Student: The target is a helicase from Endozoicomonas: MKFRMLLWILGQMMKRASKKSAAFQKTLKDQNLTFQLSSKDGVARHFVVKDEKVYPKSGTTSEPTFELSFSSAKKGFEILTAKKSQVAFMKGVQEKDIIASGDLSKIMWFQSMTAAMKR

The starting nanobody, numbered sequentially along its chain, is: DVQLVESGGGLVNPGGSLRLSCAASGRTLSDDIMGWFRQAPGKEREFVVAILPNGLTFDAVSLEGRFTISRDNAKNTVYLQINSLRPEDTAVYYCASIRDDPDDSDDIQAYFGYWGQGTLVTVSS

Structure prediction before any mutation:
């Protein structure tokens, strides 16, 4: 599943941005959380955010701060690699191709963090 | 049958530039993660740069931004632009495409399952 590689690459991009991008570093200020990205067909990674750094981890964790669960690995890959990623994310939530759980107030943080990563 | 064919290698002077090409057949590259790797004499093959379907790229930190990947979907071709060439860039350069069903790994090379035969770049010393 191509989604496995995508989640690994996103983790590496976040780690680099935490060292190189002022805009991304700003989104990490005062954040202490773990988020999980997964698919119903069994792909998962989780990401520990603390001390203005990101620590990608393979597999699932119990009790992430929030989780985004994609209806399939294929759908997760398509949504996260879309040209207009914010539009694709919102459509995925509306169509239940993405199910969010946990502390949903952090979804806005996630969107701002990913937008800053592309800057 | 997926085939990746690199071209554009050759002998260049230090400080020069070179563009490598990777033409694909049997697979449409626009939906895949594509990458470039290199193997210098006596060394392990190492990651250079990858490109995602949305055009985002991810390069090896040690290469100082001298290596730029791009894609022409109409030609089903991926390119590697190499600038400010140095003797340590002498290597066989390989184009690669993501495996059909990769497992989790901490090694980016393990995600790639389709490889070209390589093109030699020699930078004079």
């Amino acid at each position: 599943m191509k989604f496995r590689m995508l989640l690994w690459i996103l983790g590496q991009m976040m780690k680099r941005a935490s060292k190189k991008s002022a805009a991304f570093q700003k989104t990490l200020k005062d954040q202490n959380l773990t988020f999980q990205l997964s698919s119903k067909d069994g792909v998962a990674r989780h990401f520990v955010v603390k001390d203005e750094k990101v620590y990608p981890k393979s597999g699932t964790t119990s009790e992430p701060t929030f989780e985004l669960s994609f209806s399939s690995a294929k759908k997760g890959f398509e949504i996260l690699t879309a040209k207009k990623s914010q539009v694709a994310f919102m459509k995925g939530v509306q169509e239940k191709d993405i199910i969010a759980s946990g502390d949903l107030s952090k979804i806005m943080w996630f969107q701002s963090m990913t937008a800053a990563m592309k800057r | 049958d997926v085939q990746l064919v690199e071209s554009g290698g050759g002998l260049v002077n230090p400080g020069g530039s070179l563009r490598l090409s990777c033409a694909a057949s049997g697979r449409t590259l626009s939906d895949d993660i594509m990458g470039w790797f290199r193997q210098a004499p006596g060394k392990e093959r190492e990651f250079v740069v990858a490109i995602l379907p949305n055009g985002l790229t991810f390069d090896a930190v040690s290469l100082e931004g001298r290596f730029t990947i791009s894609r022409d979907n109409a030609k089903n071709t991926v390119y590697l632009q190499i600038n400010s060439l140095r003797p340590e860039d002498t290597a066989v350069y390989y184009c690669a495409s993501i495996r059909d069903d990769p497992d989790d790994s901490d090694d980016i090379q393990a995600y790639f399952g389709y490889w070209g035969q390589g093109t030699l770049v020699t930078v004079s010393s």

Tutor: All structures and outcomes here are computed predictions, not laboratory measurements.

Student: If we make F58Y, D103V and Y111F in the binder, do we lose affinity?

Tutor: No, we are predicted to gain it. In CDR2, Y58 keeps phenylalanine's contacts with target Q12, M13 and R16 and adds W8 and I9 on the same helix. In CDR3, V103 and F111 both reach target M1, although binder D32 loses its salt bridge to target K2. Broader hydrophobic contact may explain the gain, but no mutation can be credited alone. All three enter the baseline.

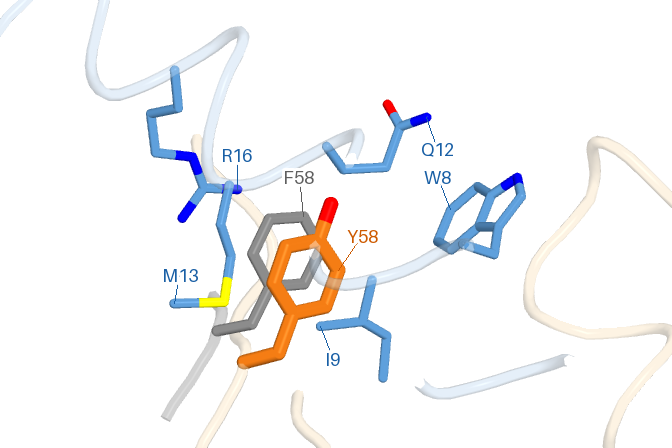
F58Y beside target W8, I9, Q12, M13 and R16, with the old side chain gray, the new one orange and target residues blue. Dashes in these pictures mark polar contacts in a single prediction; a bond that most other predictions lack is treated as absent in the text.

Student: Is P53S likely to hurt the interaction?

Tutor: Yes, it is predicted to. The CDR2 proline rests against target F77, whereas serine only grazes F77 and K2. A small polar group probably suits that aromatic surface less well than proline's nonpolar ring.

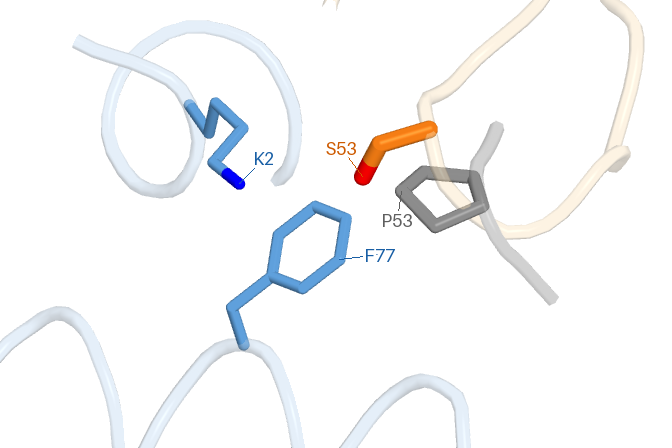
P53S with target K2 and F77.

Student: Suppose I introduce D104P. What happens to binding?

Tutor: Predicted binding decreases. This CDR3 aspartate skims target R45 and S58, while proline lies against R4. Contacts elsewhere are both gained and lost, so they offer no clear explanation.

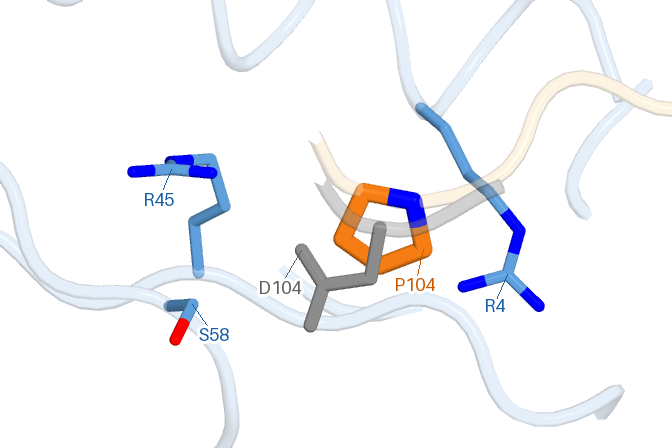
D104P with target R4, R45 and S58.

Student: Is the effect of N54Q, P102F and D106W on affinity positive, negative or null?

Tutor: Strongly negative, by prediction. In the baseline, binder N54 hydrogen-bonds to the backbone of target T81, while binder P102 meets target R4 and binder D106 brushes target W8. The candidate cannot be placed reliably on the target, so its contacts and the mutation responsible are unknown.

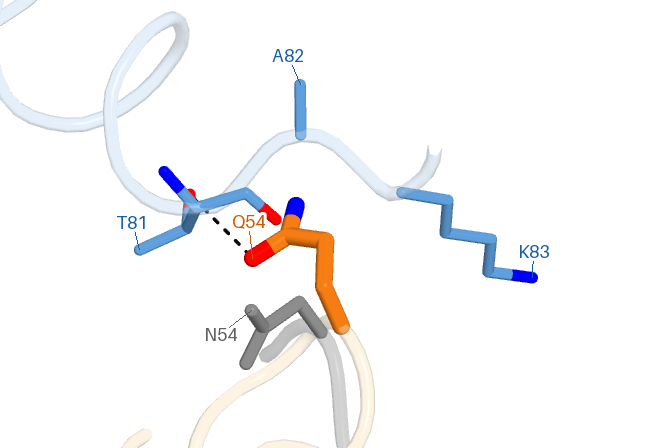
N54Q with target T81, A82 and K83.

Student: After D101E, does the nanobody bind more or less avidly?

Tutor: Less avidly, the prediction suggests. Either acid at this CDR3 position makes only glancing contact with target M1, so the contacts don't explain the drop.

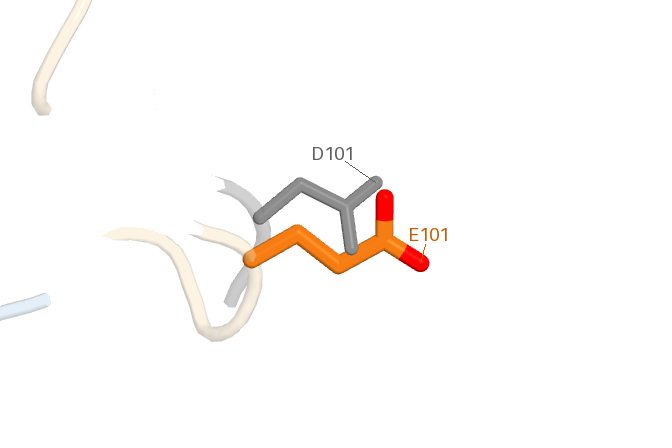
D101E, with no target residue close enough to be drawn.

Student: Does the L56S candidate bind more tightly or more loosely than the baseline?

Tutor: More loosely, as modelled. The CDR2 leucine leans on target M13, while serine finds no lasting contact. Losing that hydrophobic pairing is the likely cost.

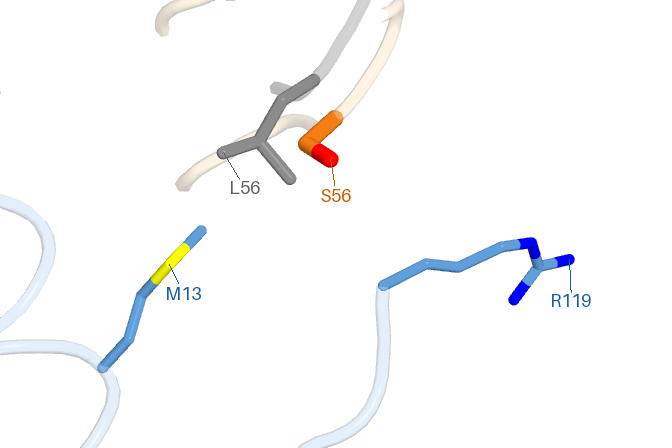
L56S with target M13 and R119.

Student: If we make Y58H, S105P and I108F, do we lose affinity?

Tutor: Yes, predicted affinity falls sharply. Histidine keeps target Q12 and M13 but gives up W8, I9 and R16. Proline loses the backbone hydrogen bond that serine makes to target W8, and binder F108 touches target W8 and I9 instead of M5 and W8. Any of these could contribute.

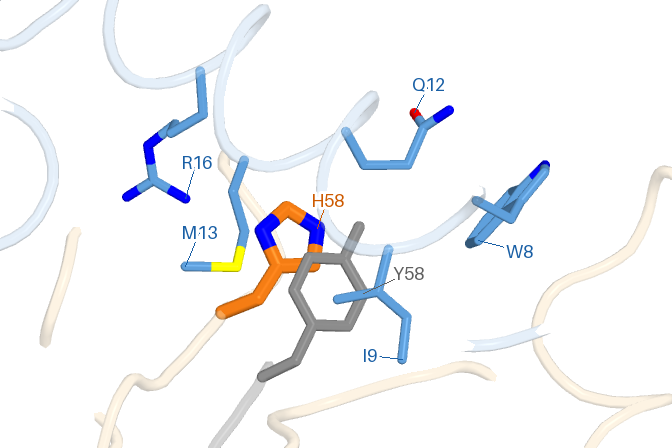
Y58H with target W8, I9, Q12, M13 and R16.

Student: Are D31N, Y58S and R99Y together likely to hurt the interaction?

Tutor: Yes, they are expected to hurt it badly. No dependable bound arrangement emerges, so only the old contacts can guide us. D31N removes the charge behind a CDR1 salt bridge to target K2, Y58S removes the ring lying along the target helix, and R99Y replaces a CDR3 contact with target M1. Their effects can't be separated.

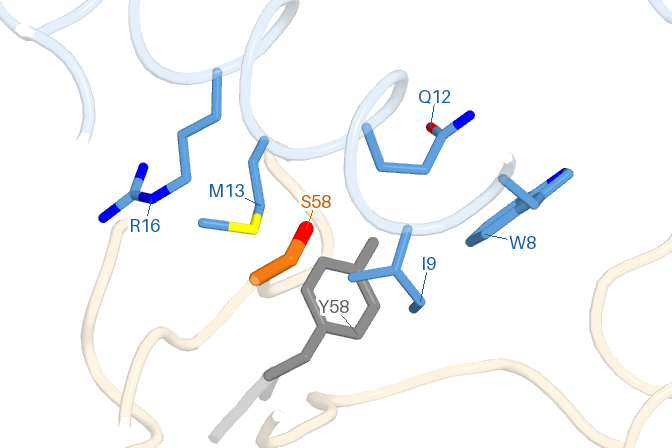
Y58S with target W8, I9, Q12, M13 and R16.

Student: What happens to binding if I introduce N54D?

Tutor: Computed binding decreases. Aspartate stays against target T81 and gains a salt bridge to target K118, but loses the hydrogen bond to T81's backbone. Asparagine's amide can donate such a bond and aspartate's carboxylate cannot, and the new charge pair apparently doesn't compensate.

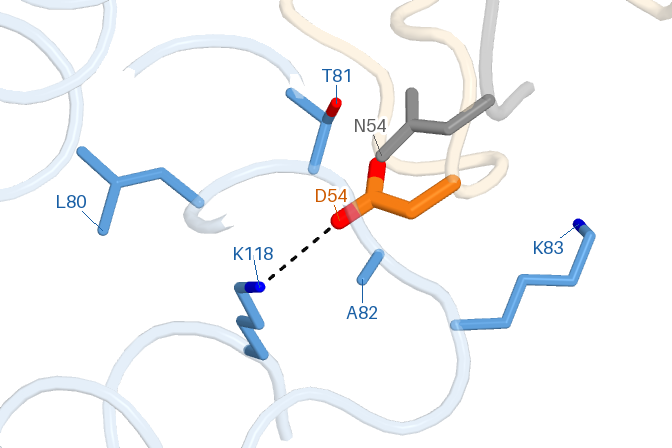
N54D with target L80, T81, A82, K83 and K118.

Student: Is the effect of S105R positive, negative or null?

Tutor: About null for predicted affinity, so the baseline keeps serine. The backbone hydrogen bond to target W8 disappears, and arginine finds no stable partner. The binder also shifts, bringing its I33 and L52 against target I9 and L6, respectively, which may offset the loss.

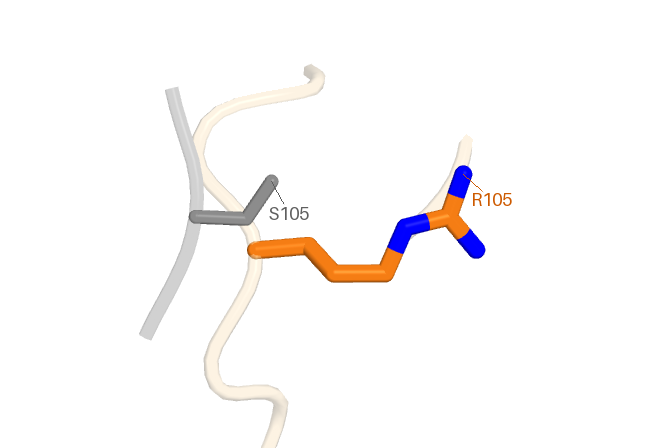
S105R, with no target residue close enough to be drawn.

Student: After D106L, is binding more or less avid?

Tutor: Much less avid, according to the prediction. Both side chains merely brush target W8 from CDR3, and the mixed changes elsewhere don't account for so large a loss.

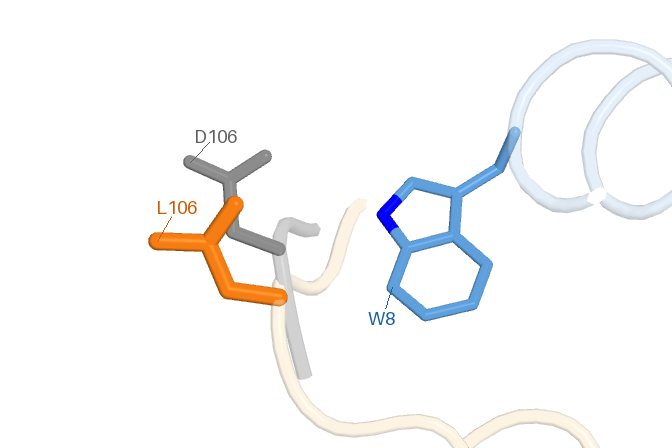
D106L with target W8.

Student: Does the I98P candidate bind more tightly or more loosely than the baseline?

Tutor: More tightly, as modelled, and it becomes the baseline. The CDR3 isoleucine touches target M1, K2 and M5, while proline keeps only M5. However, binder D32 regains its salt bridge to target K2, and binder I33 and L52 reach target I9 and L6. Binder N54 now bonds to target T81 through its own backbone. Proline may favor a better-seated loop, though similar contact gains accompany S105R without a net benefit.

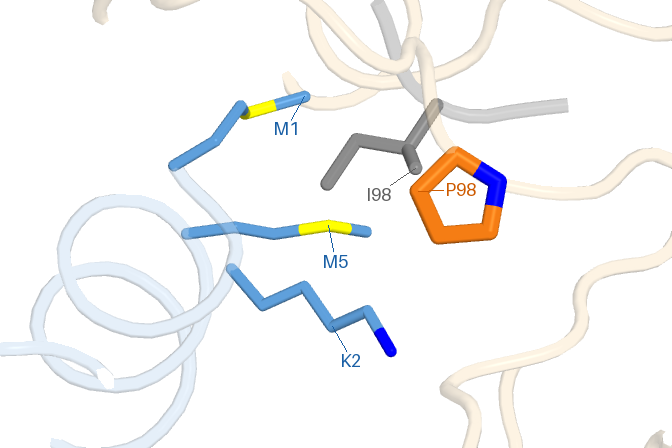
I98P with target M1, K2 and M5.

Student: If we add P102D, do we lose affinity?

Tutor: No, predicted affinity rises, and the mutation joins the baseline. Proline hardly reaches target M1, whereas aspartate settles against M1 and R4 and forms a salt bridge with R4. Binder D104 also gains a hydrogen bond to target S58. Pairing a CDR3 acid with that arginine plausibly drives the gain.

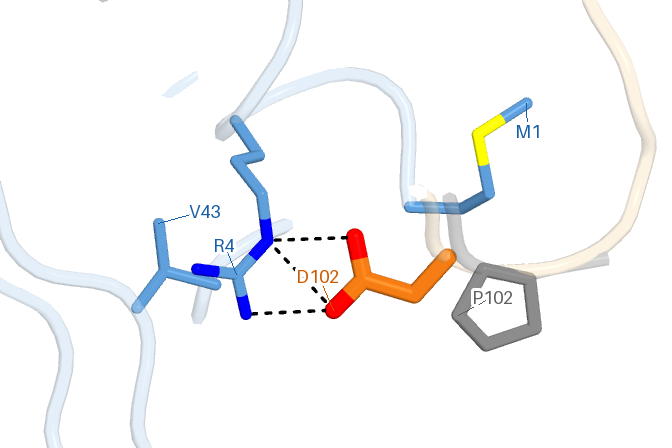
P102D with target M1, R4 and V43.

Student: Are N54D, D104T and F111V likely to hurt the interaction?

Tutor: Yes, the predicted loss is large. Binder D54 keeps the backbone bond to target T81 and adds a salt bridge to K118. Threonine loses the hydrogen bond to target S58, and valine holds target M5 but no longer reaches W8. Losing that aromatic contact may matter, but this candidate doesn't isolate it.

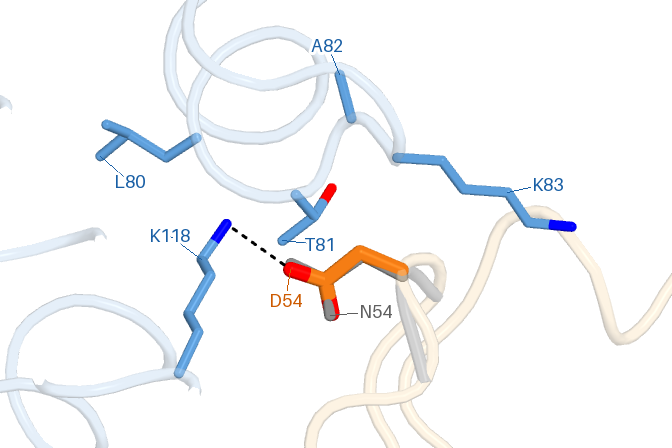
N54D with target L80, T81, A82, K83 and K118.

Student: Is the effect of D104T alone positive, negative or null?

Tutor: Essentially null in the prediction, so the baseline stands. Threonine loses the bond to target S58 and only grazes R4, suggesting that those contacts are dispensable. The previous loss therefore probably involves N54D, F111V or the combination.

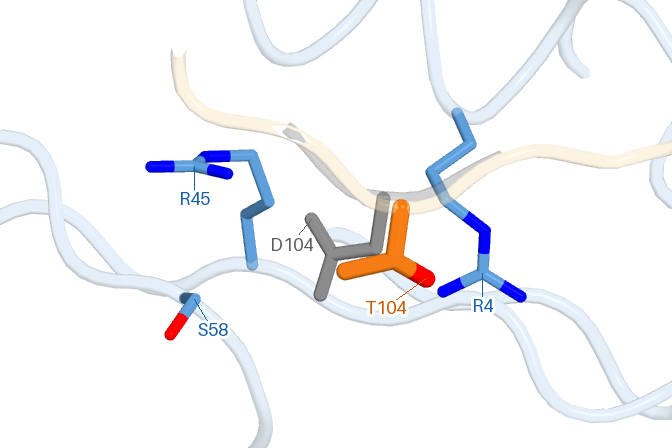
D104T with target R4, R45 and S58.

Student: Which design comes out best overall?

Tutor: The one carrying F58Y, I98P, P102D, D103V and Y111F, which has a confidently modelled interface and is predicted to bind far better than the start: DVQLVESGGGLVNPGGSLRLSCAASGRTLSDDIMGWFRQAPGKEREFVVAILPNGLTYDAVSLEGRFTISRDNAKNTVYLQINSLRPEDTAVYYCASPRDDDVDSDDIQAFFGYWGQGTLVTVSS

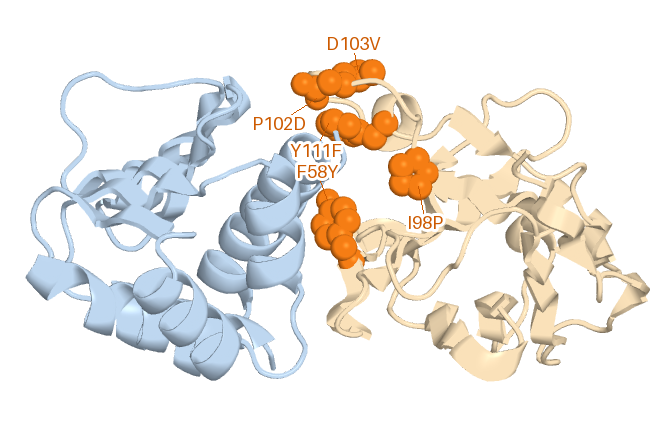
The final complex, with the target pale blue, the binder pale orange and side chains that differ from the start as orange spheres.

Student: What does this target want from a binder?

Tutor: The predictions favor nonpolar and aromatic side chains along the target helix from M5 to R16. Binder Y58 spans target I9, Q12, M13 and R16, binder L56 covers target M13, and binder I108 and F111 meet target W8. The evidence for Y58 and F111 comes only from combined mutations. Nearby, they favor binder P53 against target F77, a neutral binder N54 beside target T81, and proline at binder position 98, against target M5.

Acids suit several of the target's basic residues: binder D32, D59 and D102 pair with target K2, R16 and R4, respectively, though only D102 is tested directly. A new salt bridge is no guarantee, as N54D shows.

On the binder, the predictions argue against serine at 53 or 56, glutamate at 101, proline at 104, leucine at 106 and, less certainly, smaller side chains at 58 or 111. Threonine at 104 and arginine at 105 are tolerated, but D101 and D106 are best kept, even though they scarcely touch the target.